# Designing a minibinder against an McjB C-terminal domain protein

The target was a Bacillales protein annotated as containing the C-terminal domain of the microcin J25-processing protein McjB.

Target sequence: MLRKIKNLLAMNNRMKLYLLEALLYLGWARILKARQFAKVAPTLGIEREETSHEHHETTERTLGYVSRSVRTMAKHTPWESKCMVMAMAAMKMLERRGIESTLYLGTAKDHTGKMIAHAWLRSGPYYITGYEEMNKFITVNTFANKLSVRGEASKMRQTS

Starting binder: DEDEDEEFDKELFDELPPLPKAKKKNSKERFAEQDKKIAKFFAKPGESEEDSIKRGRRLVGFLAMGESEDELQ

Folding the sequences together gives this model.
Amino acid sequence: MLRKIKNLLAMNNRMKLYLLEALLYLGWARILKARQFAKVAPTLGIEREETSHEHHETTERTLGYVSRSVRTMAKHTPWESKCMVMAMAAMKMLERRGIESTLYLGTAKDHTGKMIAHAWLRSGPYYITGYEEMNKFITVNTFANKLSVRGEASKMRQTS
Amino acid sequence: DEDEDEEFDKELFDELPPLPKAKKKNSKERFAEQDKKIAKFFAKPGESEEDSIKRGRRLVGFLAMGESEDELQ
């Protein structure tokens, strides 16, 4: 028990910042969940498109930090919205760093025959959140977060 | 920098397992296969495949946001 607190205190500053950011975005995503899906969906990306599957060595460590921090902090949030909230939080953390991602929505039936949903996130060739059970679901929709277009417009405005 | 905890770095690498890559042969074929699965999953008598797919996407969107438990009318 006290070891977890001590490990947090001994953790390097970079990882502490990722954990704090993950907590804030998990809270943001939980608040956003209270809004209508029709208003949230455009912020996820372009429907029925996928970002590149190309491997980028320079982003690989960042993907690991984002995945680890979101998955670690999600253990401290309620059960009911973890998969969608985790995917949205991770997407925003990558977006802030200029990294593209694709959010997937899937469905299956549980043991009682009730329809359930699952969300997972991919960046490049790697799955970031929700990958443990994704194979049990059929993919119903996809949202590609392509930030490079906005970044190019912003950079073109900068003259010096 | 190099003085960072080596145990922490190993743990991070160990928790990024090589994941299966998405099938990427042809995006048109992948989406067509997805549409067939959606239509089959949501099929009901008297409904076209296009309508079943549209209904399924709407329902899963609501379900992912937790709205379906509030009994959408």

All structures and binding changes here were computed, and none was checked by experiment.

## 1. F31→Y + I38→L + R57→E

Binder F31 lay against the target's R48, E50 and T142, and I38 against its V140. Binder R57 hydrogen-bonded to the V140 backbone, close to the like-charged R48.

This candidate ranked lower than the starting design. E57 formed a salt bridge with target R48, but lost the backbone bond and sat near the target's acidic E47. Y31 barely reached its partners, while L38 added target I138. The losses may have outweighed the new charge pair.

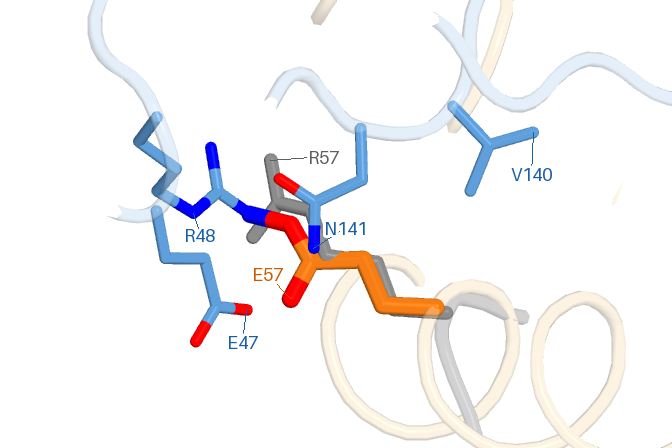
R57→E beside target E47, R48, V140 and N141, with the old side chain gray, the new one orange and target residues blue. Each close-up shows one of several predicted models, with close polar atoms joined by dashes; the text counts only contacts that most of the models share.

## 2. E4→T + L12→T + F31→M

In the binder's first helix, E4 had no steady partner and L12 rested on target Y65. Binder F31 covered target R48, E50 and T142.

The swaps were predicted to be tolerated, and the starting design stayed. T12 only grazed target R68, while M31 kept R48 and E50. New contacts from binder F13 and D14 may have offset the lost packing.

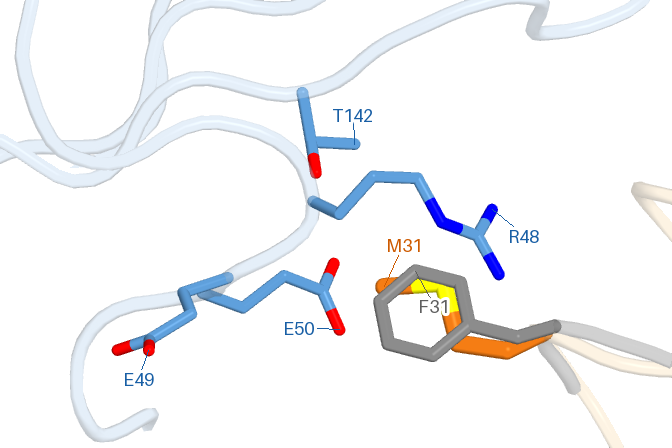
F31→M with target R48, E49, E50 and T142.

## 3. K24→L + A64→L + M65→F

Binder K24 had no lasting contact. In the fourth helix, A64 barely reached target M84, L105 and A117, while M65 lay on target K33, F37, V40 and M84.

Predicted binding was stronger, and all three swaps were kept. L64 packed against the residues alanine had only brushed, plus target H118. F65 added target M88, and L24 found H53. Fuller burial of the largely hydrophobic patch around M84 is a plausible reason, though no swap was tested alone.

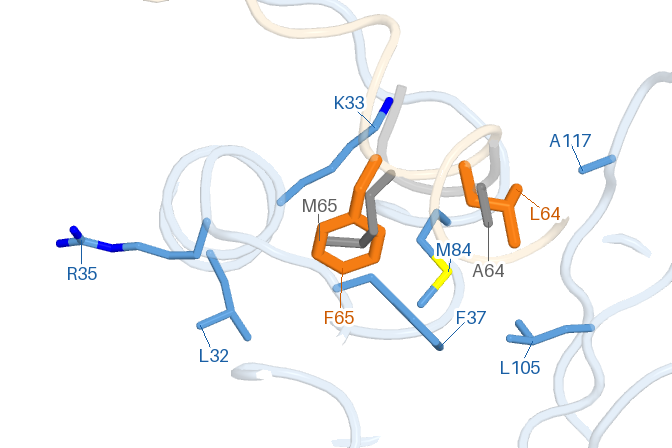
M65→F and A64→L among target K33, F37, M84, L105 and A117.

## 4. F65→D + S68→W

Binder F65 covered target K33, F37, V40, M84 and M88. S68, in the following loop, just brushed target K33 and A34.

The calculation disfavored this pair against the best design so far. D65 hydrogen-bonded to the target's F37 backbone but left V40 and both methionines, and W68 made no more contact than serine had. A short, charged side chain was probably a poor substitute for a ring on this greasy surface.

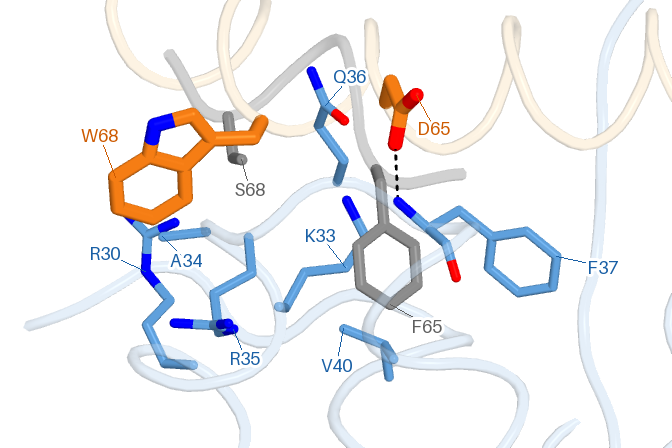
F65→D and S68→W near target K33, A34, Q36, F37 and V40.

## 5. F13→K + A22→S + L63→M

Binder F13 touched target E60, and A22 made a backbone hydrogen bond with target P125. Binder L63 lay along the target's M115, I116 and A117 strand.

The ranking hardly moved, so nothing was kept. The binder shifted its pose, with K13 barely reaching E60 and S22 losing contact. M63 retained leucine's partners, as might be expected of a similarly sized hydrophobic residue.

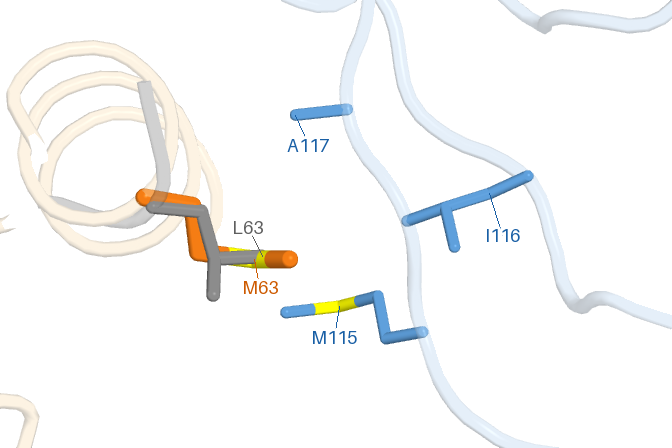
L63→M against target M115, I116 and A117.

## 6. L19→W + K21→N + R57→E

Binder loop residue L19 touched target L63, S67 and Y126, and K21 also met Y126. Binder R57 sat by target R48, V140 and N141.

By the model, this candidate was about as likely to bind as the best design so far, which stayed. W19 settled against target H53, R122, P125 and Y127, with a backbone bond to P125. However, N21 lost contact and binder P20 gave up its backbone bond to Y127, suggesting an even trade. E57 again paired with target R48 beside E47, so that swap did not always bring a drop.

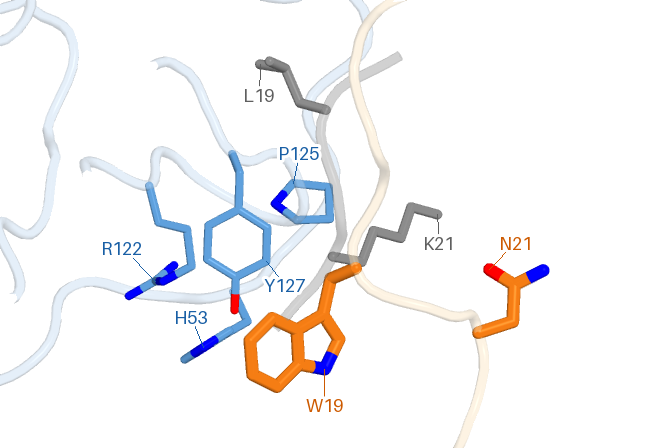
L19→W and K21→N by target H53, R122, P125 and Y127, with the old binder laid onto the new pose.

## 7. L19→I + F42→L + F65→Y

Binder L19 lay on target L63, S67 and Y126, F42 on target T107 and M115, and F65 on the patch spanning target F37, M84 and M88.

Together the swaps were predicted to be damaging. I19 moved to target P125 and Y127, much as tryptophan had. L42 barely reached M115, and Y65 lost M88. Thinner hydrophobic packing at those two positions may explain the drop.

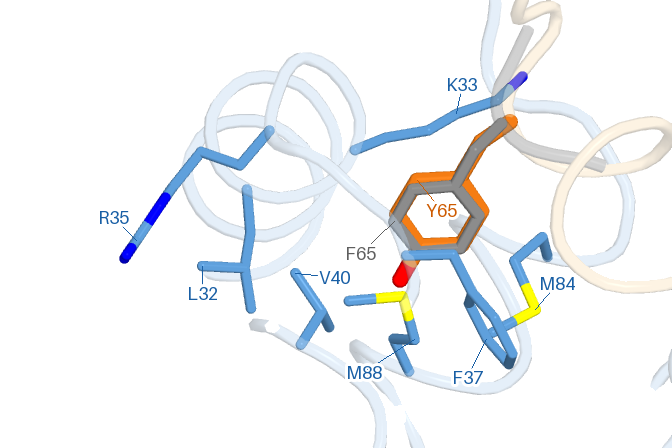
F65→Y with target K33, F37, V40, M84 and M88.

## 8. I38→T + F62→L

I38, in the binder's third helix, rested on target V140. Binder F62 had no steady target contact.

This candidate ranked higher and became the best design so far. T38 still packed on V140 and added a hydrogen bond to the target's T139 backbone. Threonine suits a strand edge, offering a methyl for packing and a hydroxyl for exposed backbone groups. L62 made no steady contact either, but an indirect contribution could not be excluded.

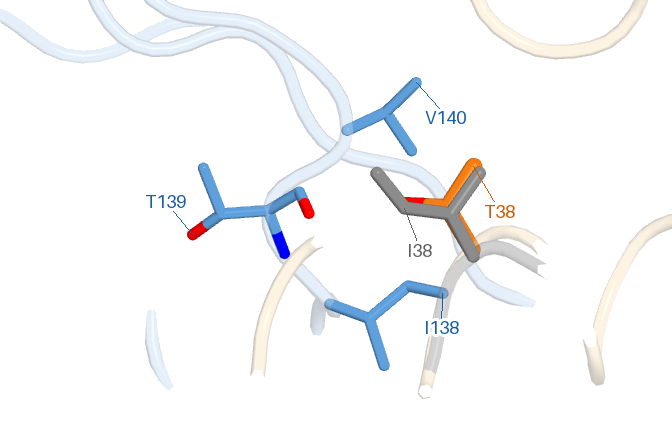
I38→T beside target I138, T139 and V140.

## 9. E11→L + E15→G + V60→A

Binder E11 and E15 had no steady partners in the current pose, while V60 packed against target T107 and V140.

Predicted binding was essentially unchanged, and the swaps were dropped. L11 grazed target R68, G15 stayed free, and A60 only skimmed the target's strands. Binder R57 also lost its backbone bond to V140. The contacts did not explain why this cost so little.

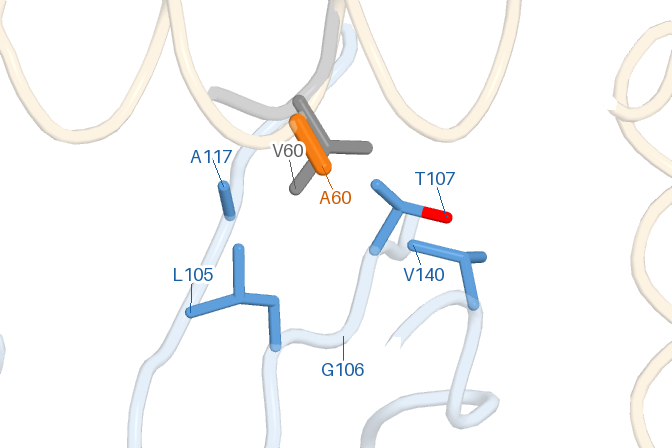
V60→A facing target L105, T107, A117 and V140.

## 10. F13→Y + D35→W + V60→M

Binder F13 was without a steady partner, D35 formed a salt bridge with target R48, and V60 sat on target T107 and V140.

By the model, this candidate was less likely to bind. Y13 touched target A10, W35 spread from R48 to N141, and M60 added G106 and A117. Yet the salt bridge disappeared, as did binder Q34's contacts with target R48 and V140. The larger side chains may have crowded their neighbors.

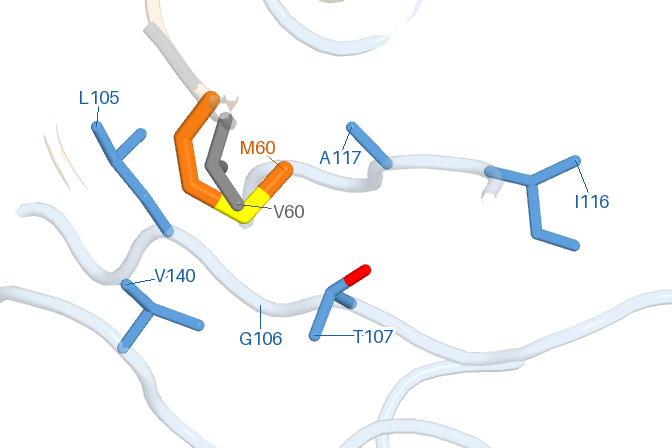
V60→M among target G106, T107, A117 and V140.

## 11. P17→A + L63→M

Binder P17 made no steady contact from its loop, and binder L63 lay on target M115, I116 and A117.

The calculation neither favored nor disfavored the pair, so it was not kept. M63 again preserved leucine's contacts. A17, which unlike proline has a backbone NH, hydrogen-bonded to the target's Y127 backbone and touched Y131. Binder P20 lost its own bond to Y127, so one link seemingly replaced another.

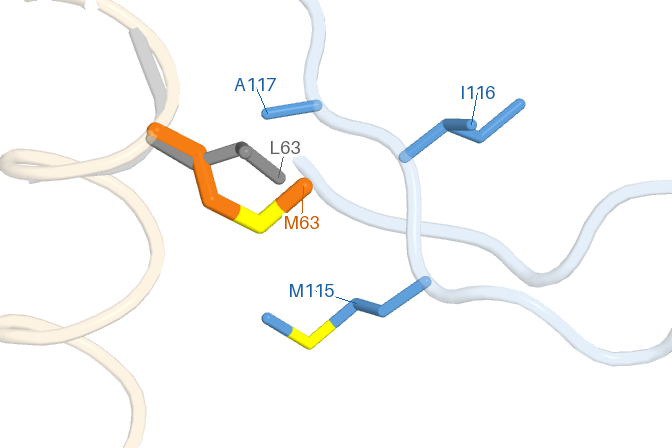
L63→M alongside target M115, I116 and A117.

## 12. P17→A + L19→V + Q34→I

Binder P17 had no steady partner, and L19 touched target L63, Y126 and Y131. Binder Q34 hydrogen-bonded to target R48 and lay on T139 and V140.

The combination was predicted to be advantageous, and all three swaps were carried forward. A17 bonded to the target's Y127 backbone and V19 to that of P125, with valine also packing against H53, R122, Y126 and Y127. I34 gave up the R48 bond but offered T139 and V140 a nonpolar surface.

Both backbone bonds had appeared separately without a gain. Having them together, valine's fit or the isoleucine could each have mattered.

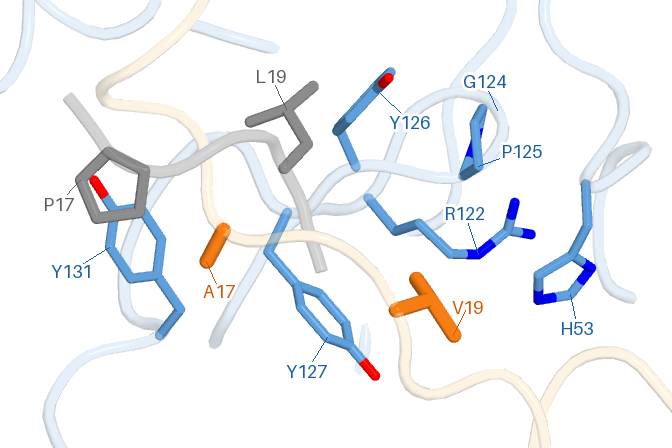
L19→V and P17→A by target H53, R122, P125, Y126, Y127 and Y131, with the old binder laid onto the new pose.

## 13. E2→D + L24→M

Binder E2 had no steady contact, and L24, in the second helix, touched target H53.

These conservative swaps ranked level with the best design so far and were left out. D2 stayed free, while M24 kept H53 and added target P125. Either hydrophobic side chain apparently served.

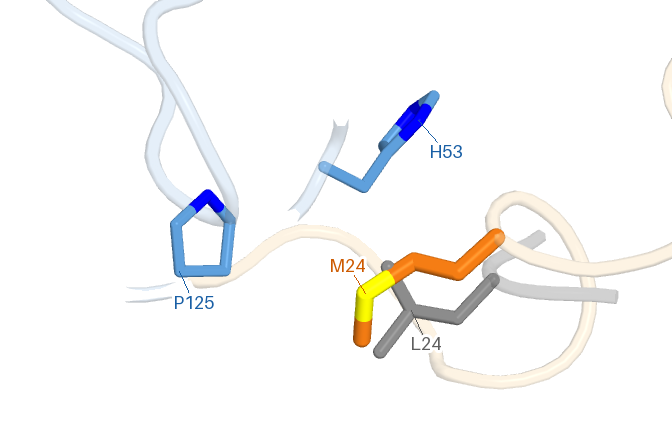
L24→M next to target H53 and P125.

## 14. D9→G + P18→K + F65→W

Binder D9 made a salt bridge with target R61 and a hydrogen bond with target Y65. Binder P18 touched target Y126, and F65 covered the patch around target F37 and M88.

The model tolerated the set without preferring it. G9 lost both polar links, and K18 added target P125. W65 kept most of the hydrophobic packing, including M88, and bonded to the backbone of target K33 and R35, perhaps compensating for the glycine.

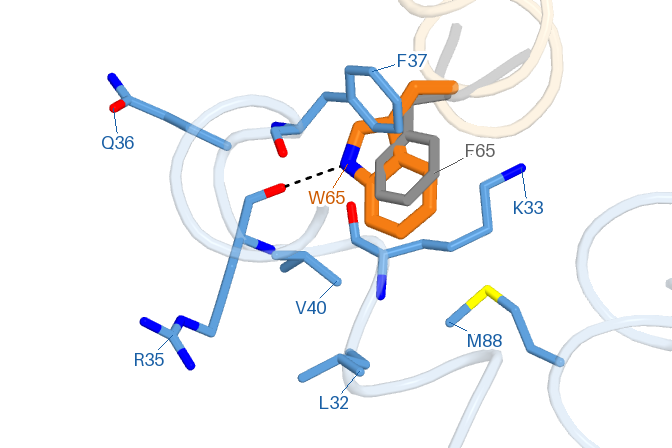
W65, from the F65→W swap, with target K33, R35, F37, V40 and M88.

## 15. F31→H + D35→Y

Binder F31 lay across target R48, E49, E50 and T142, while D35 paired with R48.

Predicted binding held steady, and the best design so far remained. H31 kept the packing and added hydrogen bonds to target E50 and the R48 backbone, fitting for a polar ring on a charged loop. Y35 lost steady contact, which may have cancelled any benefit.

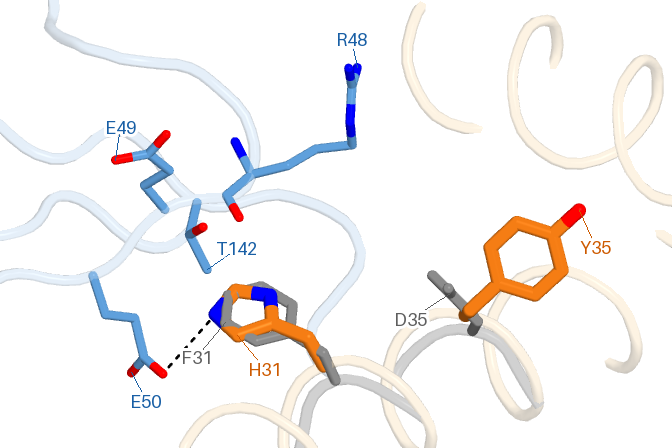
F31→H and D35→Y near target R48, E49, E50 and T142.

## 16. F13→D + P18→M + I34→Q

Binder F13 now packed on target E60 and Y126, P18 on Y126, and I34 on target T139 and V140.

This candidate ranked lower. Q34 regained its hydrogen bond to target R48 and M18 kept Y126, but D13 lost contact, and binder D9 and L12 no longer packed on target Y65. The first helix may have loosened, although reverting position 34 could also have contributed.

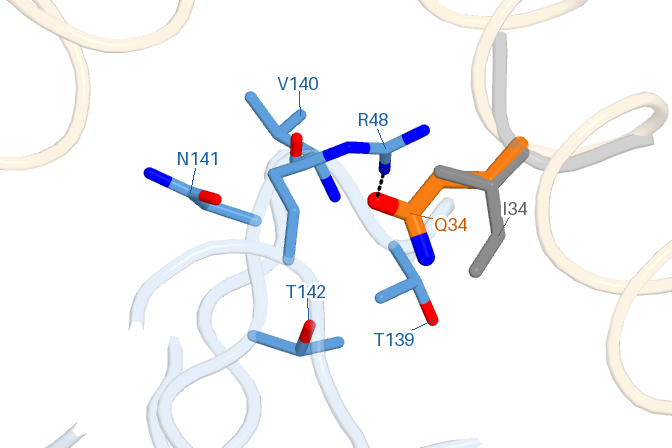
I34→Q with target R48, T139 and V140.

## 17. K10→H + V19→I + L63→Q

Binder K10 had no steady partner. V19 nestled among target H53, R122 and P125 through Y127, and binder L63 covered target M115 through A117.

Predicted binding was weaker. H10 stayed free, I19 kept the backbone bond but lost target H53 and Y126, and Q63 lost I116. Since methionine had been tolerated at binder position 63, glutamine's polarity was one suspect, and the poorer loop fit another.

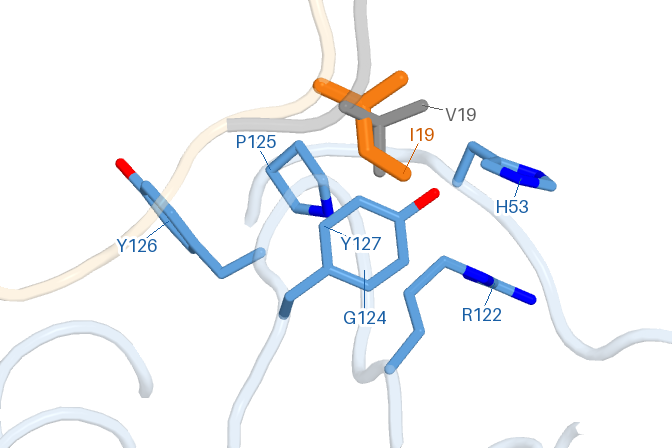
V19→I by target H53, R122, P125, Y126 and Y127.

## 18. L16→V + F42→A + L64→Y

Binder L16 touched target L63, G64 and Y126, and F42 touched target T107 and M115. Binder L64 sat among target M84, L105 and A117 through A119.

The calculation strongly disfavored this candidate. V16 lost G64, and A42 lost both partners. Y64 added target C83 and hydrogen bonds to the H118 and A119 backbone, but these did not rescue the set. Losing the F42 ring or forcing tyrosine into leucine's space could each have been costly.

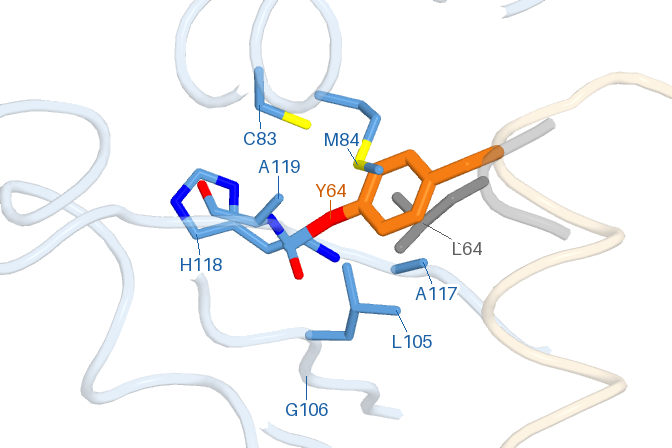
L64→Y among target C83, M84, L105, A117, H118 and A119.

## What the predictions favor for this target

Candidate 12 was the best overall, ranking far above the start with a confidently predicted interface. It carried P17→A + L19→V + K24→L + Q34→I + I38→T + F62→L + A64→L + M65→F.

Final binder: DEDEDEEFDKELFDELAPVPKAKLKNSKERFAEIDKKTAKFFAKPGESEEDSIKRGRRLVGLLLFGESEDELQ

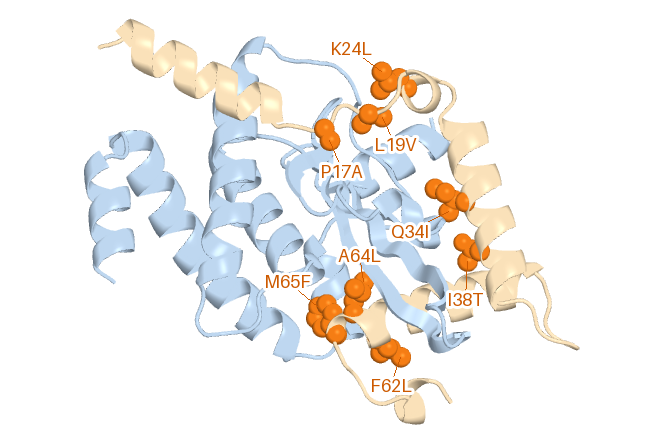
The final complex, with the target pale blue, the binder pale orange and side chains changed from the start as orange spheres.

Because swaps came in groups, single-position preferences remain inferences. The predictions favored hydrophobic residues on the binder's fourth helix: leucine or methionine at 63, leucine at 64 against target M84 and L105, and phenylalanine or tryptophan at 65 reaching target F37 and M88.

On the binder's third helix, they favored isoleucine at 34 and threonine at 38 beside target T139 and V140, with F41 and F42 retained over target T107 and M115. Phenylalanine, methionine or histidine was tolerated at binder position 31. In the binder's loop, the preferred pair was A17 and V19, backbone-bonded to target Y127 and P125.

The changes to avoid, judging by the disfavored candidates, were shrinking binder F42, putting aspartate at 65, glutamine at 63 or tyrosine at 64 or 65, and enlarging 35 and 60 together. Extra hydrogen bonds and salt bridges often brought no predicted gain when other contacts were lost along the way.